How do you cover a surface that mixes charged, polar and greasy side chains without wasting the chemistry of any of them? That is the problem posed by this site on an HTH luxR-type domain-containing protein from Bacillota, approached here with a helical minibinder of 89 residues. Nothing below has been made or tested, so every structure and binding effect is a prediction.

Target: MSTYRPEKILDRLTPREIELLQKLVQSQSMKELAKELYISERTLYNHLTNIYSKLDASNLIEAYNKAMELGYINPVM

Starting binder: NEFSKEERKKVRKILNKIKYLLLAIDEYLDKKVKEDPDDKKYKKAKKYVDKHIDDLFKKLMDAFQNPDAYFKFIKALIEFLTELIKILA

A model of the two together, with the target as the first chain:
Amino acid sequence: MSTYRPEKILDRLTPREIELLQKLVQSQSMKELAKELYISERTLYNHLTNIYSKLDASNLIEAYNKAMELGYINPVM
Amino acid sequence: NEFSKEERKKVRKILNKIKYLLLAIDEYLDKKVKEDPDDKKYKKAKKYVDKHIDDLFKKLMDAFQNPDAYFKFIKALIEFLTELIKILA
Repeated sequence: MSTYRPEKILDRLTPREIELLQKLVQSQSMKELAKELYISERTLYNHLTNIYSKLDASNLIEAYNKAMELGYINPVM
Repeated sequence: NEFSKEERKKVRKILNKIKYLLLAIDEYLDKKVKEDPDDKKYKKAKKYVDKHIDDLFKKLMDAFQNPDAYFKFIKALIEFLTELIKILA
């Protein structure tokens, strides 16, 4: 008997999205991070909105906390 | 002044659609400039987009958080599209 099927969590974070989320929390600016990664700011913003959608988050702190809850990022203890 | 739970879902859908549209506009203008390098209209439009679109995306990211930021983004979006239409008209 199937009691539950998580339809909202079909798209997992990619390794790059996990890396981006960790770097964004530590970064001073989107512009500087985009330069470090050799991508445009608009590409970086696109990645971030995809992360928000996958985590059902509305800001960076919420996204980071949800990533830790789901096991993508290890808590620092 | 925060979004309700229901409003948050609706706003996320709207903002993601707008994001996709803005990326498509940027990509379309890249294509048009390559296809017709002598058409100054598309070059001017692409230059305008390159100058303004990243700040617009920054406001888009803020718009997920609360209604005041959402309405500031909508105002900025309308101004951006209005100028782009003037260039392409």

Edits are always in the binder, and each design is built on and compared with the parent, meaning the best design so far.

## Design 1: F57L/Q65E

Binder F57 and Q65, both in helix 2, rest against target R42/Y45 and N59 respectively. With F57L/Q65E, the binder is predicted to bind worse. L57 keeps the same partners and E65 gains a hydrogen bond to target Y52, but binder N16 loses its bond to target S53. A new hydrogen bond evidently guarantees no net gain, and the starting binder remains the parent.

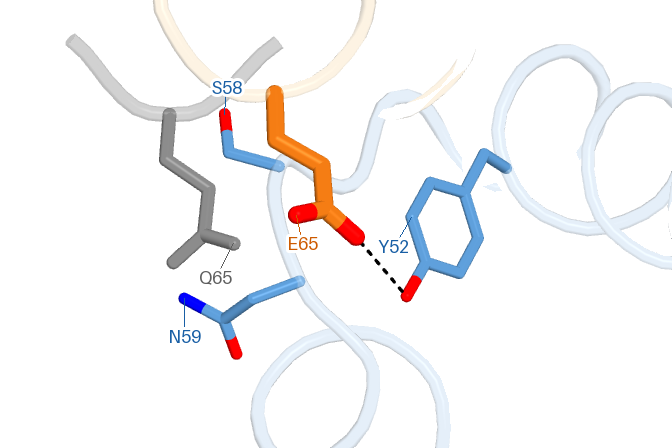
Q65E beside target Y52, S58 and N59, with the old side chain gray, the new one orange and target residues blue. Here and below, any dashes link polar atoms that lie close in one sampled model; the text goes by what most predictions agree on, which may be fewer bonds.

## Design 2: D50Y/D54Q

Both helix 2 aspartates form salt bridges with target R42, and binder D54 also lies near target E41. This variant is predicted to bind far more weakly than the parent. No reliable pose emerges, probably because so much of the charge pairing with the arginine is gone.

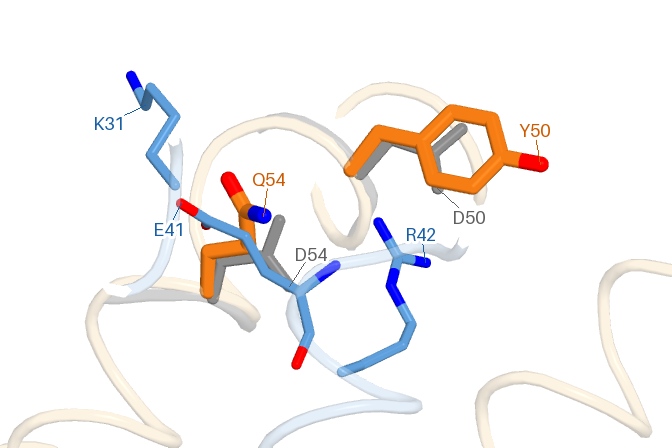
D50Y/D54Q laid onto the parent's pose, with target K31, E41 and R42.

## Design 3: K46P/D50G/F57L

All these positions face target R42: binder K46 as a nearby like charge, D50 as a salt bridge and F57 through packing. The edits produce much looser predicted binding, with no dependable complex. Proline and glycine both tend to destabilize helices, which, along with the lost salt bridge, may outweigh any relief of repulsion.

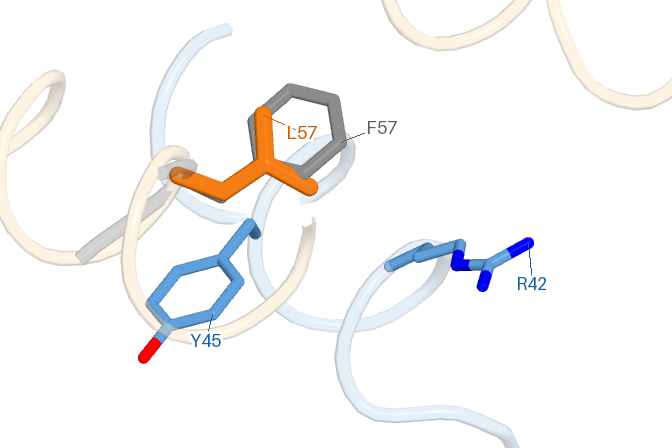
F57L with target R42 and Y45.

## Design 4: D50A/I53P

Binder D50 pairs with the charge of target R42, while I53 packs against that side chain. Predicted binding goes down sharply, and the binder's placement becomes uncertain. Alanine cannot form the salt bridge, and proline, lacking a backbone NH, may distort helix 2.

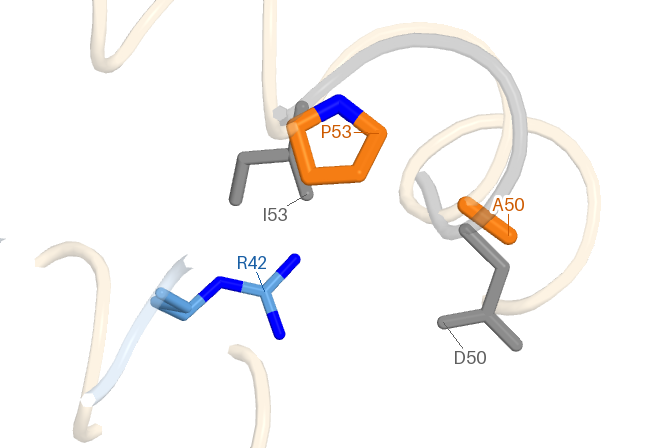
D50A/I53P with target R42.

## Design 5: R12K/F64R

Binder R12, in helix 1, forms a salt bridge with target D56 and a hydrogen bond to the A57 backbone. Binder F64, in helix 2, lies on target T49, Y52 and S58. The expected effect on affinity is strongly detrimental, with no convincing pose. Lysine preserves the charge at 12, so I suspect the charge forced into the packing at 64.

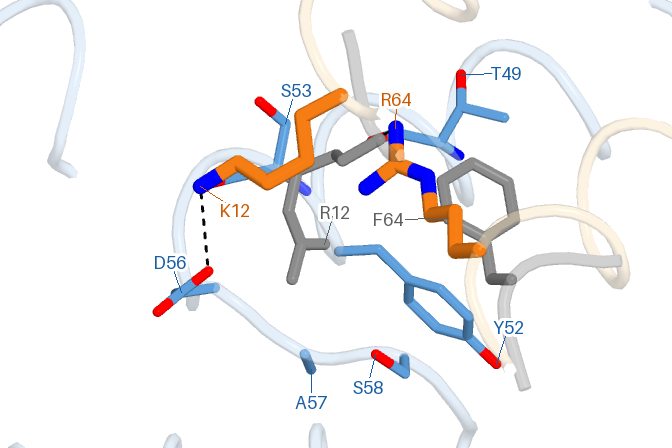
R12K/F64R with target T49, Y52, S53, D56, A57 and S58.

## Design 6: R12Q/F64Q

Glutamine now replaces both the binder arginine at target D56 and the ring on target T49 and Y52. Predicted affinity falls steeply, and the complex is again unresolved. Position 64 may dislike even neutral polar groups, although R12Q confounds the comparison.

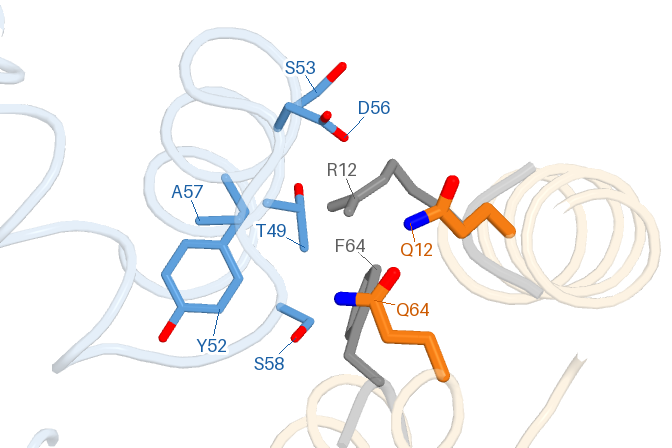
R12Q/F64Q with target T49, Y52, S53, D56, A57 and S58.

## Design 7: D26N/D54Q

Binder D26 reaches target R42 from helix 1 and D54 from helix 2, each making a salt bridge. If both become amides, the binder is expected to bind much worse. No trustworthy pose remains, which suggests that hydrogen bonding cannot stand in for negative charge here.

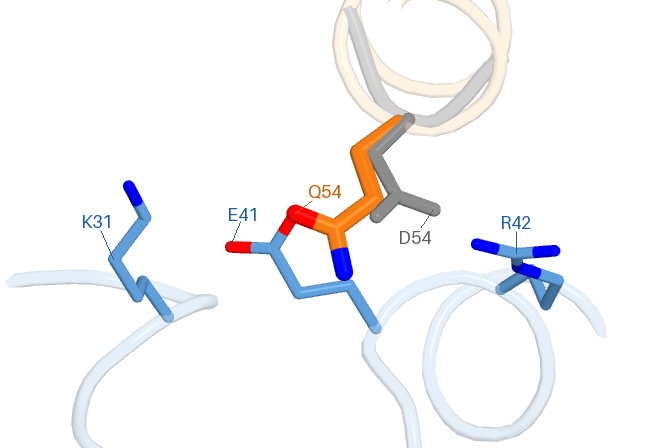
D54Q laid onto the parent's pose, with target K31, E41 and R42.

## Design 8: E2P/Q65M

Binder E2 sits in a loop with no lasting target contact, and Q65 touches target N59. This binder is predicted to bind more strongly, and becomes the parent. M65 spreads across target Y52, S58 and N59. Binder K5 and R8 take over from R12 in pairing with target D56, and binder K58 settles on target Y45. Broader packing may help, but the proline's share cannot be separated out.

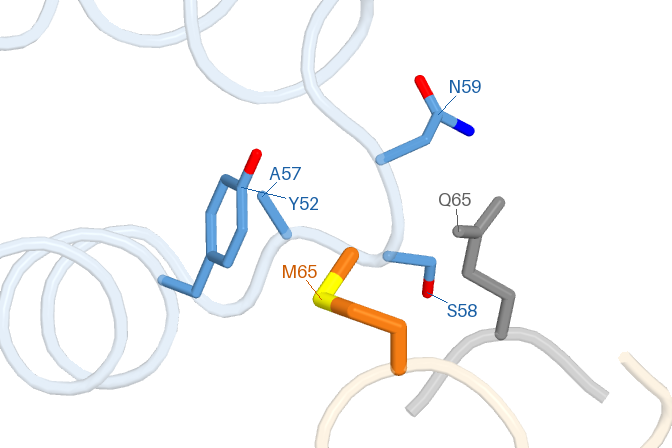
Q65M with target Y52, A57, S58 and N59.

## Design 9: R12K/Y20W/F57H

Binder R12 now bonds to the backbone of target Y52 and A57, Y20 grazes target N46 and N50, and F57 covers target R42 and Y45. These edits produce far looser predicted binding and no credible pose. Histidine may be too polar for the packing at 57, or tryptophan too bulky at 20.

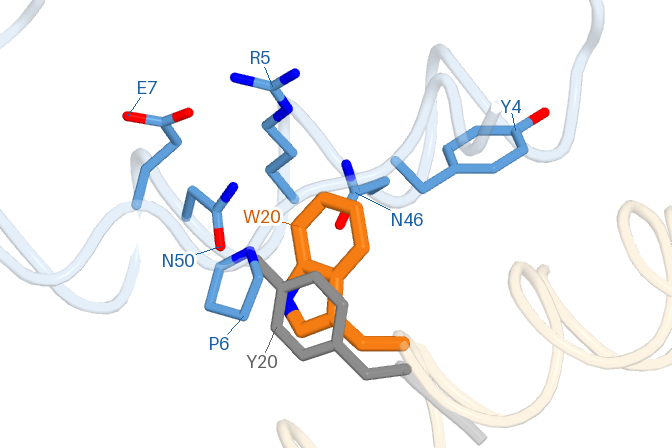
Y20W laid onto the parent's pose, with target Y4, R5, P6, E7, N46 and N50.

## Design 10: K5F/E27D/L60E

Binder K5 pairs with target D56, E27 has no stable partner, and L60 just brushes target T49. Predicted binding drops heavily, leaving the pose undetermined. Besides the lost salt bridge, a charge replacing leucine at the interface edge could be costly to shield from water.

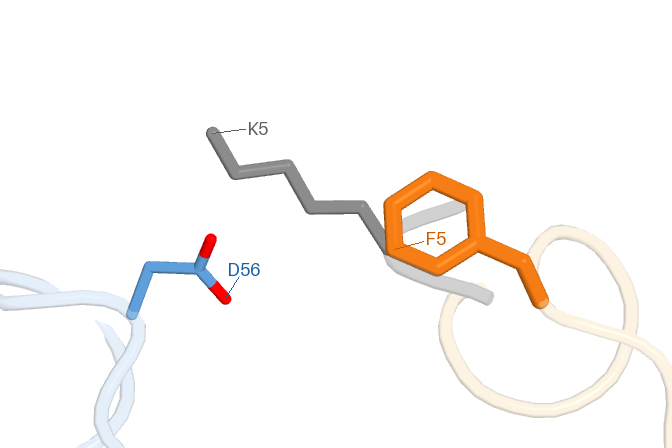
K5F laid onto the parent's pose, with target D56.

## Design 11: E27H/D54N/M65L

Binder E27 is free of the target, D54 holds target R42 by a salt bridge and a backbone hydrogen bond, and M65 covers target Y52, S58 and N59. The predicted effect on affinity is detrimental. N54 still hydrogen-bonds to R42 but has no charge to pair with it, and L65 no longer reaches N59. Either loss could matter, so design 8 stays the parent.

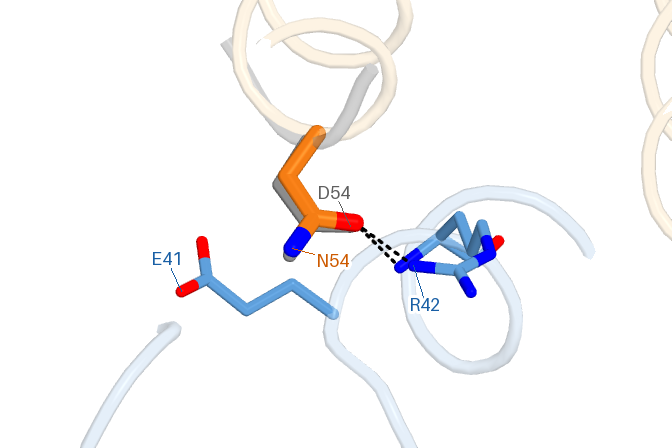
D54N with target E41 and R42.

## Design 12: N16H/D54W

Binder N16, in helix 1, only skims target N50, whereas D54 sits against target E41 and R42. For this variant, computed affinity falls a long way, with no settled pose. Tryptophan removes the charge and probably crowds the site, masking whatever histidine does.

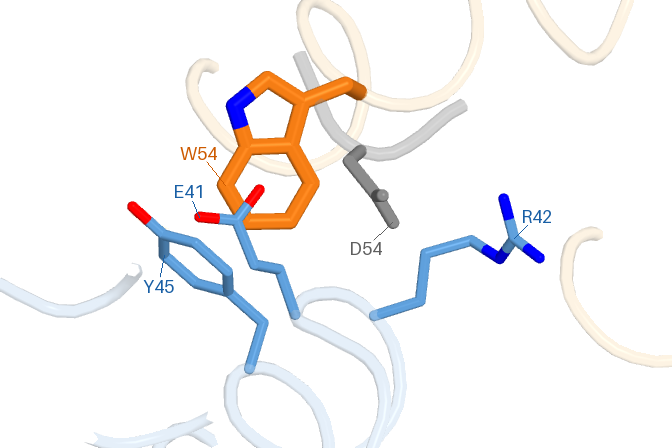
D54W with target E41, R42 and Y45.

## Design 13: R12Y/E27D

Binder R12 donates hydrogen bonds to the backbone of target Y52 and A57, and E27 makes no steady contact. With R12Y/E27D, the binder is predicted to bind far worse and cannot be placed reliably. A rigid ring may fit poorly at 12, though aspartate is also a weaker helix former than glutamate.

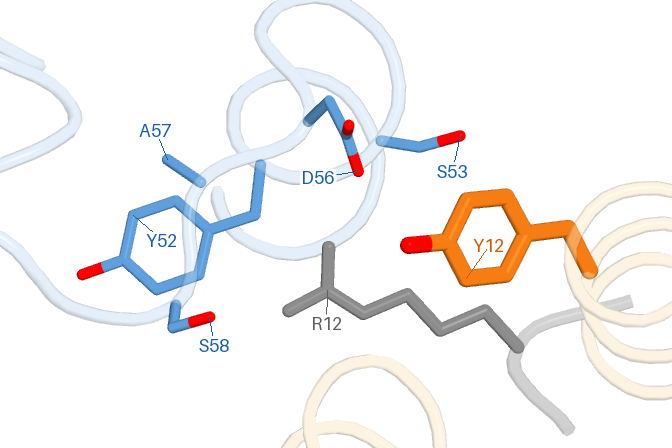
R12Y with target Y52, S53, D56, A57 and S58.

## Design 14: F57M/M61V/M65G

Along helix 2, binder F57 packs against target R42 and Y45, M61 against Y45, L48 and Y52, and M65 against Y52, S58 and N59. The variant is predicted to bind more strongly and is the new parent. M57 adds target N46, V61 keeps Y45 and L48, and G65 hardly touches anything. Binder R12 regains its salt bridge to target D56 as K5 loses its own. Slimmer side chains may let the helix seat better, and packing at 65 looks dispensable.

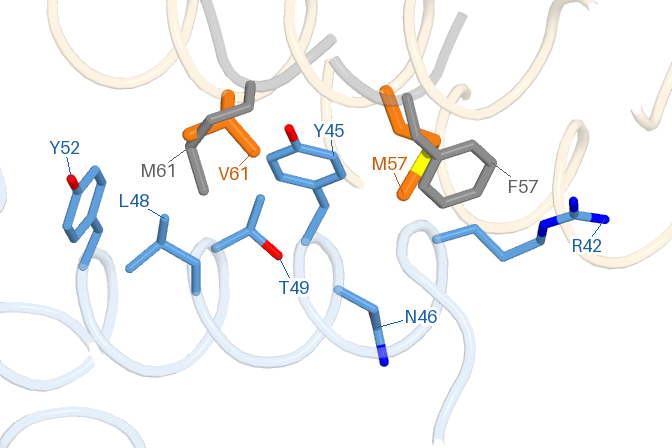
F57M/M61V with target R42, Y45, N46, L48, T49 and Y52.

## Design 15: K19P/Y20R/L60E

Binder K19 hydrogen-bonds to target N46, T49 and N50, while Y20 and L60 make only glancing contacts nearby. The edits produce much looser predicted binding. P19 still packs but offers no hydrogen bonds, R20 stays marginal, and E60 bonds to target T49. That addition probably cannot offset losing the lysine's network and putting proline inside helix 1.

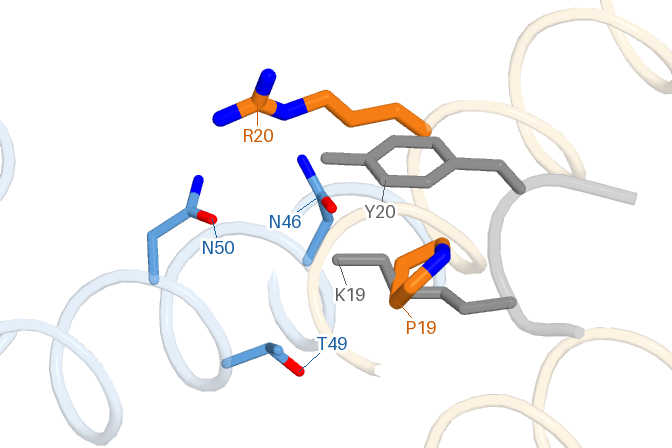
K19P/Y20R with target N46, T49 and N50.

## Design 16: K58L/F64L

Binder K58 leans on target Y45, and F64 on target T49 and Y52. Predicted binding stays about where it was, so the parent is unchanged. The leucines keep those same partners, while polar contacts elsewhere are both gained and lost. Set beside F64R and F64Q, this suggests that 64 needs a nonpolar side chain but not necessarily a ring.

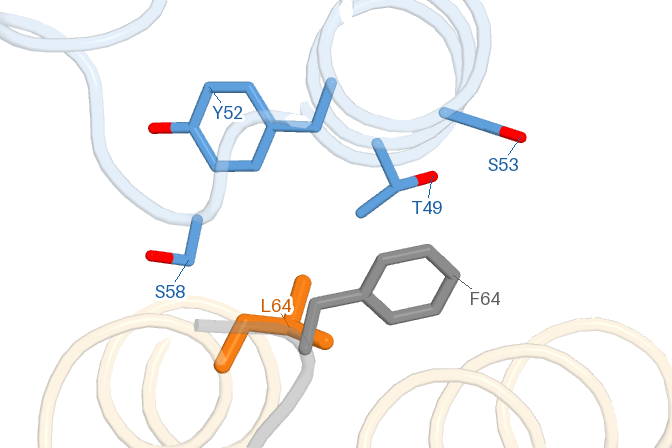
F64L with target T49, Y52, S53 and S58.

## Design 17: R12A/N16I

Binder R12 engages target D56 and the backbone of Y52 and A57, while N16 barely reaches target T49 and S53. The expected effect on affinity is beneficial, and this becomes the parent. A12 makes no steady contact, but I16 packs onto T49 and S53. Binder R8 adds hydrogen bonds to target S58 and the D56 backbone, plus a salt bridge to E62. Alanine may make room for R8, so R12 is replaceable, at least alongside I16.

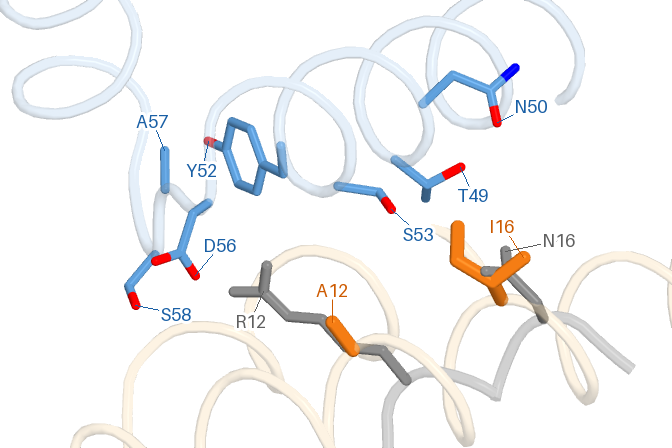
R12A/N16I with target T49, N50, Y52, S53, D56, A57 and S58.

## Design 18: R8N/D54Y/K58E

Binder R8 bridges target D56 and E62, D54 pairs with target R42, and K58 rests on target Y45. Predicted affinity falls drastically, and no firm pose is found. Removing salt bridges at both ends of the interface together is the likely cause.

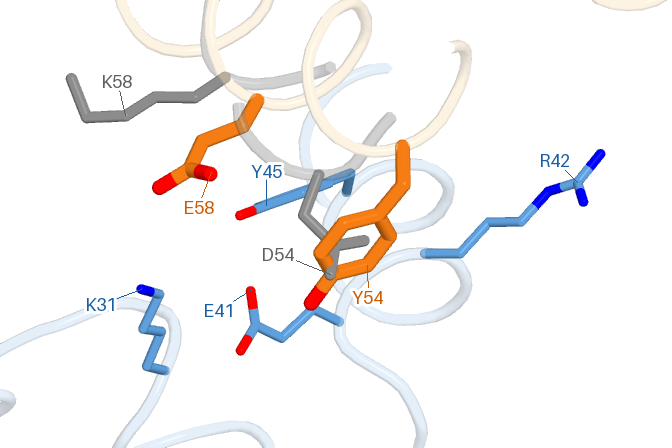
D54Y/K58E with target K31, E41, R42 and Y45.

## Design 19: R8M/L23F

In helix 1, binder R8 ties together target D56, S58 and E62, and L23 packs against target N46. With R8M/L23F, the binder is predicted to bind worse, and the edits are dropped. F23 retains N46, but M8 only grazes target A57 and S58. Methionine has reach without charge, so the lost polar network seems the main cost.

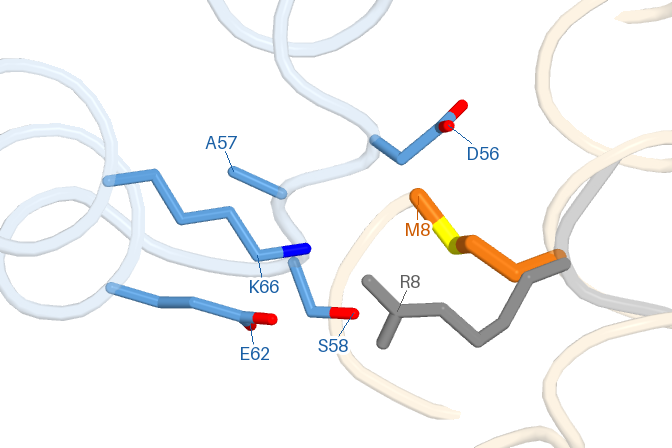
R8M with target D56, A57, S58, E62 and K66.

## What this target wants

The best overall is design 17, which carries E2P/R12A/N16I/F57M/M61V/Q65G relative to the start. It has a confidently modelled interface and is predicted to bind far better than the starting binder.

Final binder: NPFSKEERKKVAKILIKIKYLLLAIDEYLDKKVKEDPDDKKYKKAKKYVDKHIDDLMKKLVDAFGNPDAYFKFIKALIEFLTELIKILA

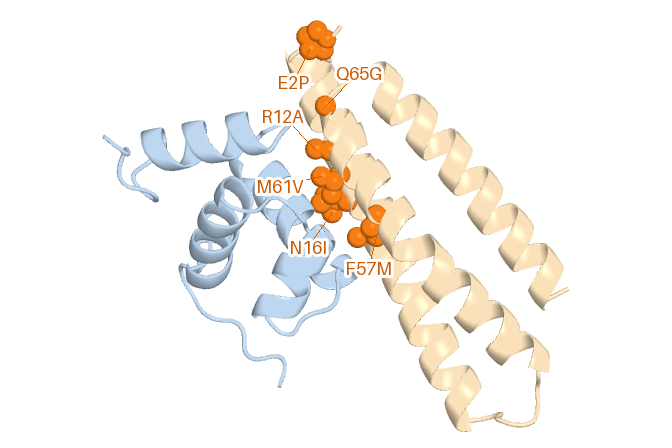
The final complex, with the target pale blue, the binder pale orange and side chains that differ from the start as orange spheres.

The predictions favor charge pairing at both ends of the site. Binder aspartates at 26, 50 and 54 surround target R42, and an arginine at binder position 8 serves target D56 and E62. Between them, binder K19 hydrogen-bonds to target N46, T49 and N50.

The rest is mostly nonpolar packing. The models favor binder I16 on target T49 and S53, M57 and V61 around target Y45, and phenylalanine or leucine at 64 against target T49 and Y52. Binder positions 12 and 65 can be small.

The predictions argue against neutralizing the acids around target R42, removing binder R8, placing polar groups at 64 or glutamate at 60, and putting proline inside either contact helix. Every edit here came with others, so these preferences are inferred from combinations.